Mutating a minibinder against a polyketide cyclase

The starting design is a helical minibinder of 94 residues, set against a polyketide cyclase from Pseudomonadota (the sequence may be one domain of the protein). All structures here are computed, and every ranking reflects a prediction about the interface rather than a measurement.

Target: MFIWNYSEEVITDATPEQIWAMWQDVSSWPCWDKELQWVRLNGNFTKGSTGRMKSVGGPEVDFTLSHVEPLRSFSDVAKLPLTTLVFDHEYITPPDENVPARIRHAVTMTGWLAPVFGYLIGSKIKNHLRDAMKELSRRALIDDKTIR

Starting design: MSEEEVIRQLKTVFDSKNNEEKVEMVESLLSYYAQDEEDYRILREVRKLLERFFRGGRDRVFEIFLRVYLRATKDGIVSFRDLVKEFLKAVEED

In silico complex, binder last:
């Protein structure tokens, strides 16, 4: 069984609430992640909810929210051929208030075909993940969905 | 990771598998791009061919497949039918 993984952390001035508002608005993910054409979630942003997404240039893929901890983290899982794809998302608040908060996005592919998907998809992830996260953070501040 | 490193890793896994598992590895990669009923009909025929190849000891077909697959899919959108055509052409030319 093979493992491919990659993660990025970026500093954010956005609050946990501001970032969470962006994460839970699943249909808006393409606004900050240019590699997504569209994303749909069935029902509420809770553990067990299913969705479907299409990356630019890729097939449609089903996913499930496998972990949801409001204001802190969530994960979604997609099944690729003989490979499980997991996306982890975390808001990191350091104990020292003088150290800025960070967001972390991590991708893990596990399975017999993970080397193939690491080769095919991994380059896109490595090239674009950090920029998507910076845009997420910027939009969380500018388009602040917590004020209404 | 380079194309040659991917092929080497998967060949090690492939060589450890029985014939059904070998067919499943190839079929799974092709199915990623199958979209309509005709694609799935073609996939079923290709599966039968793979079963004959691996039962006959022609394991080299796996490496041929991976080279065609990785090169055809590296740059983006891929036609399932063109992928299958290129694969079968490479097998015939081997």
């Amino acid at each position: 069984m093979f493992i491919w993984n990659y993660s990025e952390e970026v500093i954010t001035d956005a609050t946990p609430e501001q970032i969470w508002a962006m994460w839970q608005d699943v249909s808006s993910w393409p606004c900050w992640d240019k590699e997504l054409q569209w994303v749909r979630l069935n029902g509420n942003f809770t553990k067990g909810s299913t969705g479907r997404m299409k990356s630019v240039g890729g097939p449609e893929v089903d996913f499930t929210l496998s972990h949801v901890e409001p204001l802190r983290s969530f994960s979604d899982v997609a099944k690729l051929p003989l490979t499980t794809l997991v996306f982890d998302h975390e808001y990191i608040t350091p104990p020292d208030e003088n150290v800025p908060a960070r967001i972390r996005h991590a991708v893990t592919m596990t399975g017999w075909l993970a080397p193939v998907f690491g080769y095919l998809i991994g380059s896109k992830i490595k090239n674009h993940l950090r920029d998507a996260m910076k845009e997420l953070s910027r939009r969380a501040l500018i388009d602040d969905k917590t004020i209404r | 990771m380079s194309e040659e490193e991917v092929i080497r890793q998967l060949k090690t896994v492939f060589d450890s598998k029985n014939n059904e598992e070998k067919v499943e590895m190839v079929e799974s990669l092709l199915s990623y791009y199958a979209q309509d009923e005709e694609d799935y009909r073609i996939l079923r025929e290709v599966r039968k061919l793979l079963e004959r190849f691996f039962r006959g000891g022609r394991d080299r077909v796996f490496e041929i497949f991976l080279r065609v697959y990785l090169r055809a899919t590296k740059d983006g959108i891929v036609s399932f039918r063109d992928l299958v055509k290129e694969f079968l052409k490479a097998v015939e030319e081997d």

Three binder helices meet a largely hydrophobic surface. On helix 1, Glu3, Val6 and Leu10 lie along the target helix bearing Pro115, Val116 and Tyr119, while Gln9 and Val13 reach the patch formed by target Phe2 and Trp112. On helix 2, Ser28, Leu29 and Tyr32 cover target Phe117 and nearby loops. Helix 4 brings Tyr69, Leu70, Thr73 and Lys74 against target Val116, Tyr119 and Leu120. Each candidate is made from, and compared with, the working design, meaning the best so far. All mutations are in the binder.

1. Q: How does Ser28→Asp + Leu29→Met + Tyr32→Glu compare with the start?

A: It ranks far lower, so the start remains the working design. Binder Ser28 originally meets target Leu82, Leu29 meets Leu113 and Phe117, and Tyr32 sits among Pro59, Leu80, Pro81 and Phe117. The candidate cannot be placed reliably. Two new carboxylates probably suit this oily surface poorly, though the three effects cannot be separated.

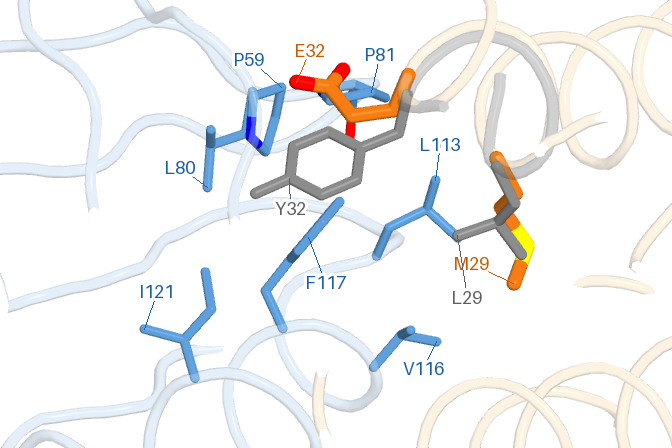
Tyr32→Glu and Leu29→Met overlaid on the earlier pose, with old side chains gray, new ones orange, and target residues including Pro59, Pro81 and Phe117 blue. In every panel, a dashed line is a polar contact in that particular model; the text counts only contacts that most of the models share.

2. Q: What follows from Val6→Ile + Glu24→Arg + Leu70→Tyr?

A: The candidate ranks much lower and is dropped. In the working design, Val6 nestles against target Pro115, Val116 and Tyr119, Leu70 also meets Tyr119, and Glu24 only grazes target Leu82. No dependable pose emerges after the change. Enlarging two side chains around the same tyrosine may crowd it.

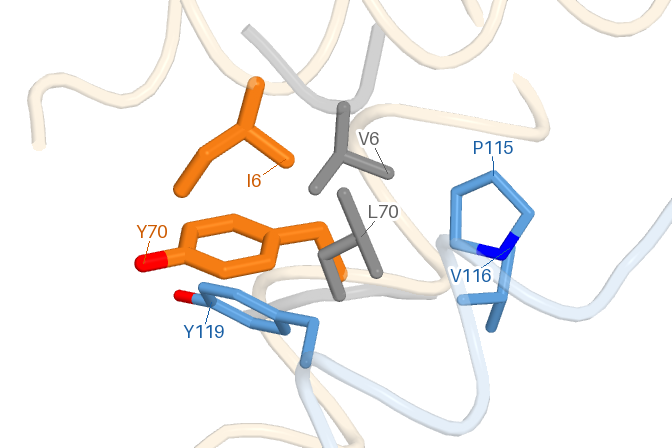
Val6→Ile and Leu70→Tyr overlaid on the earlier pose, beside target Pro115, Val116 and Tyr119.

3. Q: Where does Ser2→Lys + Val13→Arg + Tyr32→Phe rank?

A: Lower than the working design. Binder position 2 still skims target Tyr119, Arg13 keeps valine's partners, Phe2 and Trp112, and Phe32 keeps tyrosine's. Binder Lys17 even gains contact with target Trp112, so the contacts do not explain the drop. Partly burying arginine's charge is one possible cost.

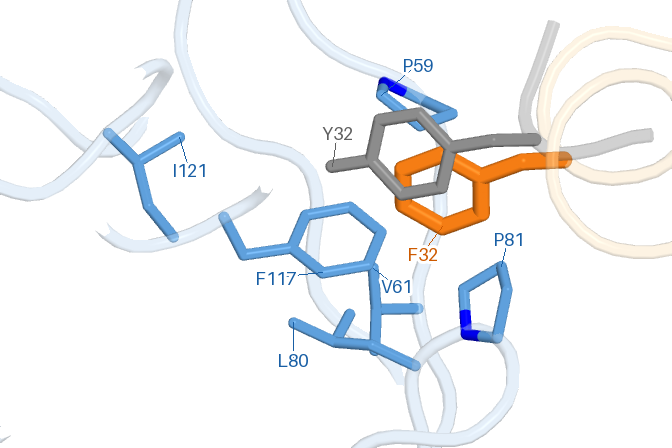
Tyr32→Phe among target Pro59, Leu80, Pro81 and Phe117.

4. Q: What does Leu10→Phe do on its own?

A: It sends the design far lower in rank. Leucine rests on target Pro115 and Val116, whereas with phenylalanine the binder's placement becomes uncertain. The likely reason is that a large, rigid ring cannot fit so close to the target helix.

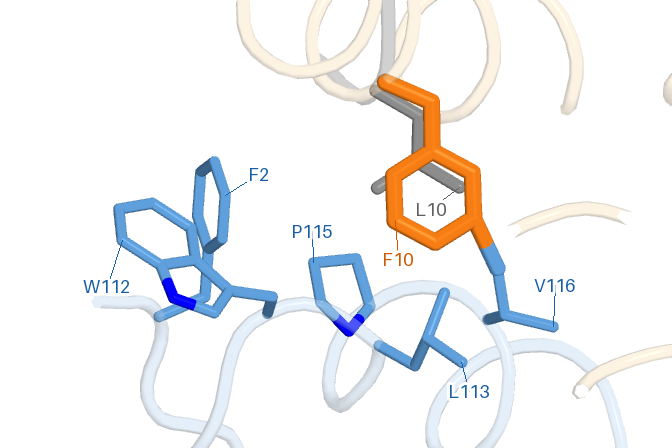
Leu10→Phe near target Trp112, Leu113, Pro115 and Val116.

5. Q: How does Gln9→Tyr + Leu29→Lys fare?

A: This pair ranks far lower. Binder Gln9 normally touches target Phe2, and Leu29 lies against target Leu113 and Phe117; the new contacts cannot be modelled with confidence. Lysine would bring a charge into a nonpolar patch, a plausible cause, although the tyrosine may contribute.

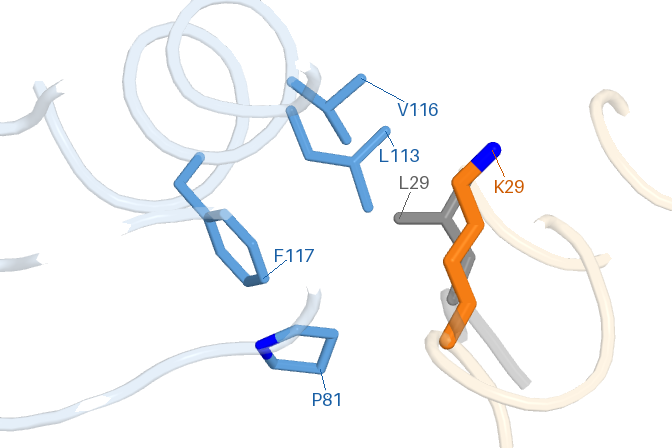
Leu29→Lys with target Pro81, Leu113, Val116 and Phe117.

6. Q: What is the effect of Thr73→Leu + Lys74→Val on helix 4?

A: The result ranks lower. Thr73 contacts target Leu120 and Lys74 contacts target Tyr119, but their replacements yield no trustworthy pose. Added hydrophobicity is evidently not enough. Lysine's long carbon chain can lie along an aromatic ring, and valine may lack that reach.

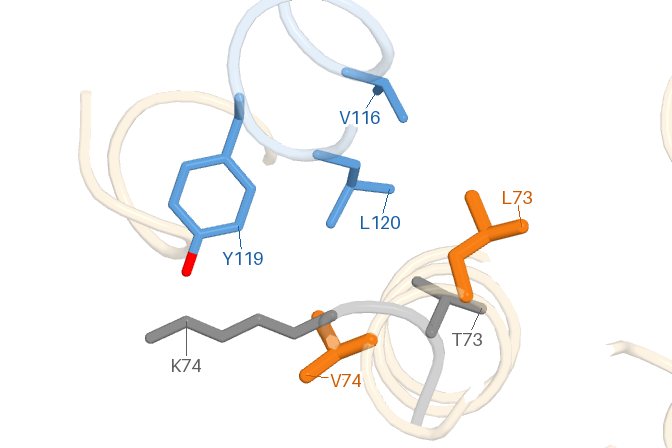
Thr73→Leu and Lys74→Val facing target Val116, Tyr119 and Leu120.

7. Q: Where does Leu70→Ile + Lys74→Ile place the design?

A: It ranks lower, and the start is retained. Both original residues lean on target Tyr119, and where the isoleucines would sit is unclear. Isoleucine branches next to the backbone, which may suit both the helix and the approach to the ring less well.

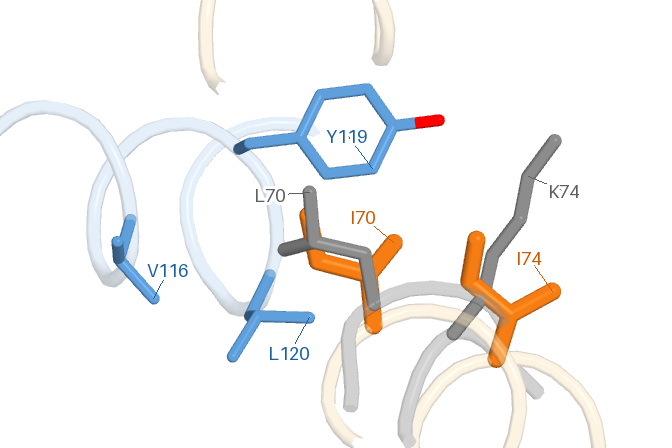
Leu70→Ile and Lys74→Ile beside target Val116, Tyr119 and Leu120.

8. Q: What does Tyr32→Leu do on its own?

A: It ranks far higher and becomes the working design. Leu32 keeps the contacts with target Pro59, Pro81 and Phe117, losing Leu80 in this model, while binder Ser28 gains Pro81. A smaller aliphatic side chain may let helix 2 settle better against the prolines. That reading fits the earlier glutamate and phenylalanine candidates, though both carried other mutations.

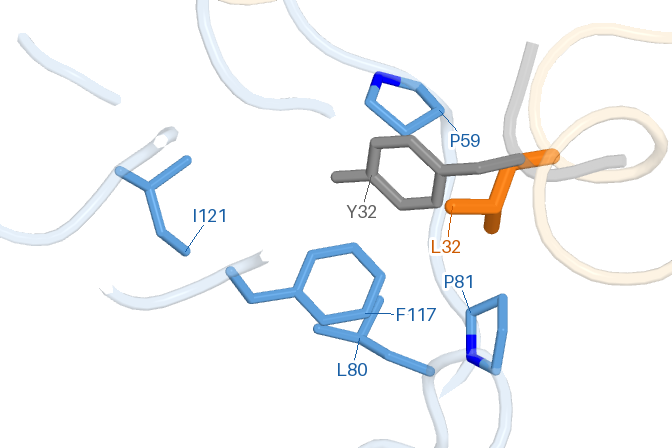
Tyr32→Leu among target Pro59, Leu80, Pro81 and Phe117.

9. Q: How does Gln9→Lys + Ile77→Glu fare?

A: The candidate ranks higher, and both mutations are carried forward. Lys9 touches target Phe2 as glutamine does. In a binder loop, Glu77 preserves isoleucine's contact with target Gly57 and adds a salt bridge to target Lys54. Binder Lys74 also picks up target Leu120. The charge pair is an appealing explanation, but neither mutation is tested alone.

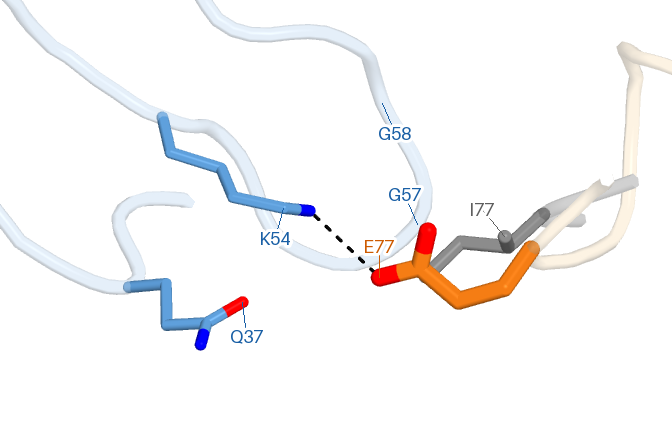
Ile77→Glu near target Lys54, Gly57 and Gly58.

10. Q: What comes of Lys9→Asn + Gln35→Leu?

A: A lower rank, so neither is kept. Asn9 still meets target Phe2, while Leu35 gives up glutamine's faint touch on target Glu60 and finds no steady partner. These small changes explain little. Asparagine's weaker helix preference or an exposed leucine could be responsible.

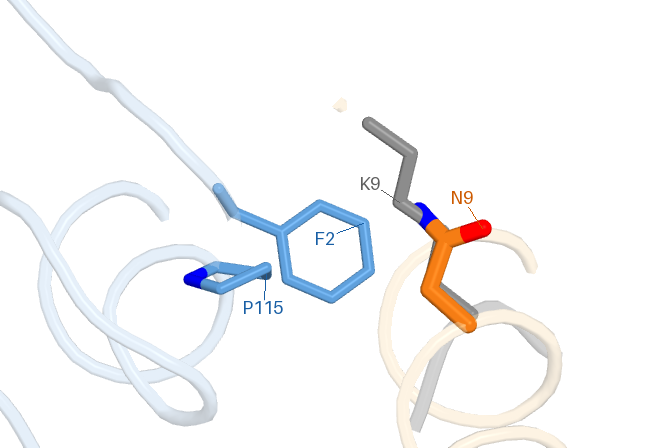
Lys9→Asn beside target Phe2 and Pro115.

11. Q: Where does Ser28→Gly + Tyr69→Phe + Glu77→Ile rank?

A: Far lower than the working design. Ile77 loses the bridge to target Lys54 and only brushes Gly57. Gly28 retains little of serine's contact with target Pro81, binder Leu29 loses that proline, and binder Lys74 loses target Leu120. Phe69 engages target Val116 and Leu120 more fully than tyrosine, but this apparently cannot offset the losses.

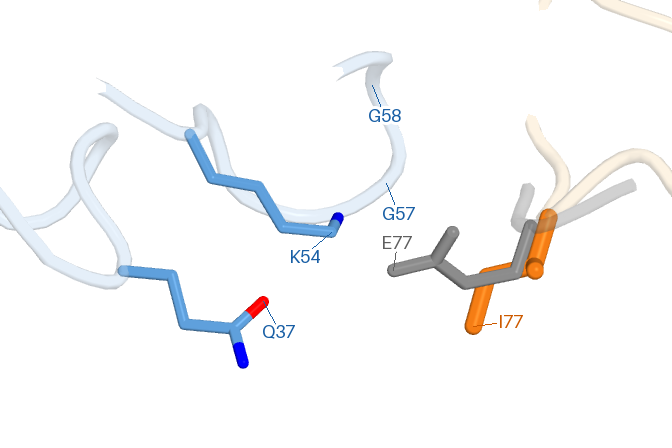
Glu77→Ile with target Lys54, Gly57 and Gly58.

12. Q: What happens with Glu3→Asn + Lys9→Asn + Glu77→Gln?

A: The design ranks much lower. Asn3 and Asn9 keep their respective target partners, Tyr119 and Phe2, but Gln77 forms no salt bridge and scarcely reaches target Gly57. Binder Tyr69 gains target Leu120, while Leu29 loses target Pro81. Since glutamine is close to glutamate in shape, the charge seems to matter, although two asparagines could also weaken helix 1.

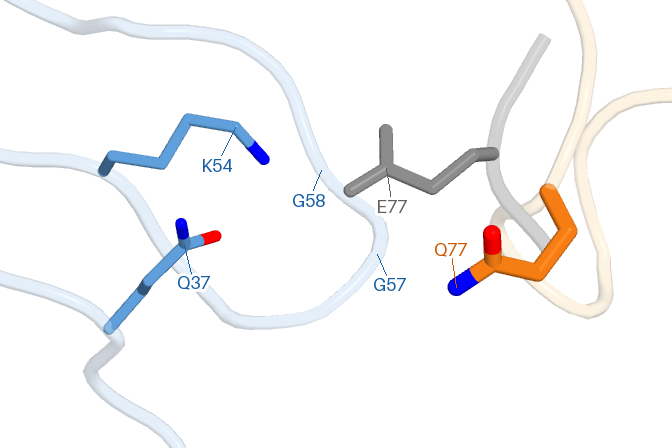
Glu77→Gln near target Lys54, Gly57 and Gly58.

13. Q: How does Leu10→Val + Lys22→Arg + Glu86→Ala compare?

A: It ranks higher, and all three join the working design. Leu10 at this stage touches target Leu113, Pro115 and Val116, whereas Val10 touches only Leu113. Binder positions 22 and 86 have no lasting target contact before or after. A smaller residue at 10 may ease crowding, consistent with the phenylalanine result, but the other mutations could act through the binder's fold.

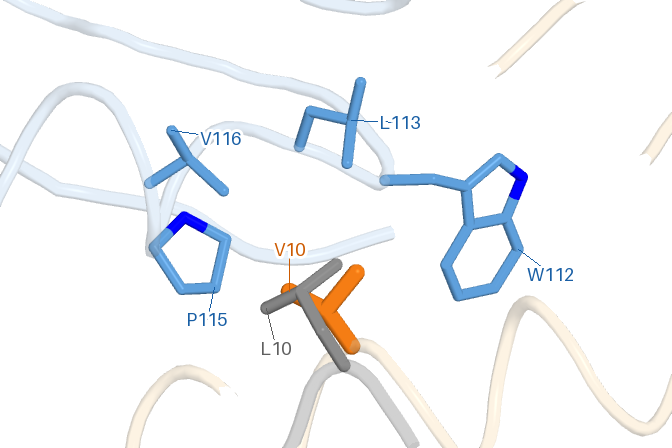
Leu10→Val beside target Trp112, Leu113, Pro115 and Val116.

14. Q: What follows from Val6→Arg + Tyr33→Gln + Glu77→Ala?

A: This candidate ranks far lower and is set aside. In the working design, Val6 fits against target Pro115, Val116 and Tyr119, and Tyr33 covers target Pro59. Glu77 pairs with target Lys54 and hydrogen-bonds to the Gly57 backbone. No reliable arrangement is found for the candidate, perhaps because it puts a bulky charge into a snug nonpolar site while removing a ring and a carboxylate.

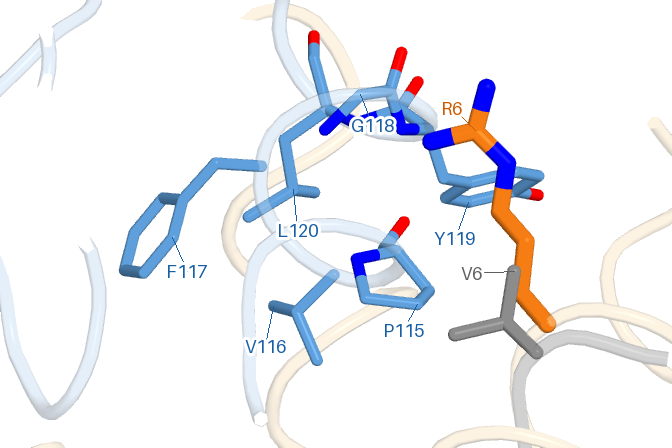
Val6→Arg overlaid on the earlier pose, near target Pro115, Val116 and Tyr119.

15. Q: What does Val10→Thr do on its own?

A: The two designs rank about level, and valine stays. Thr10 contacts target Val116 instead of Leu113, and binder Lys74 gains a backbone hydrogen bond with target Lys124. Threonine resembles valine in shape but carries a hydroxyl, suggesting that size matters more here than strict hydrophobicity.

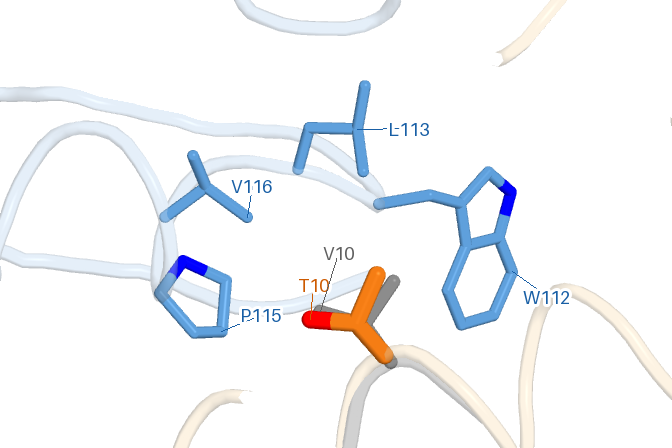
Val10→Thr with target Trp112, Leu113, Pro115 and Val116.

The best design overall is candidate 13, which carries Gln9→Lys + Leu10→Val + Lys22→Arg + Tyr32→Leu + Ile77→Glu + Glu86→Ala. It ranks far higher than the start, and its interface is predicted with confidence.

Final design: MSEEEVIRKVKTVFDSKNNEERVEMVESLLSLYAQDEEDYRILREVRKLLERFFRGGRDRVFEIFLRVYLRATKDGEVSFRDLVKAFLKAVEED

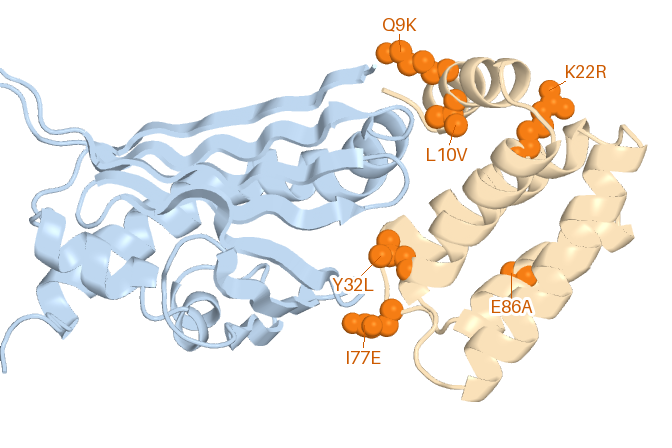
The final complex, with the target pale blue, the binder pale orange, and side chains that differ from the start as orange spheres.

Against this target, the predictions favor a closely fitted nonpolar interface. On binder helix 2, they favor leucine at 32, the clearest single gain, which in the final model meets target Pro59, Leu80, Pro81 and Phe117. Beside it, Leu29 covers target Pro81, Leu113 and Phe117, with Ser28 and Tyr33 resting on the prolines. On helix 1, they favor compact side chains: valine at 6 against the target helix, valine at 13 against Phe2 and Trp112, and valine or threonine at 10.

Around this core, the favored design lays Glu3, Leu70 and Lys74 on target Tyr119, and Lys9 on target Phe2 and Pro115. It also offers a carboxylate at 77 to target Lys54 and the Gly57 backbone.

The predictions most directly disfavor a bulky ring at binder position 10. With less certainty, because the mutations come in groups, they argue against charges at 6, 13, 28, 29 and 32, side chains branched next to the backbone at 70 and 74, and loss of the negative charge at 77.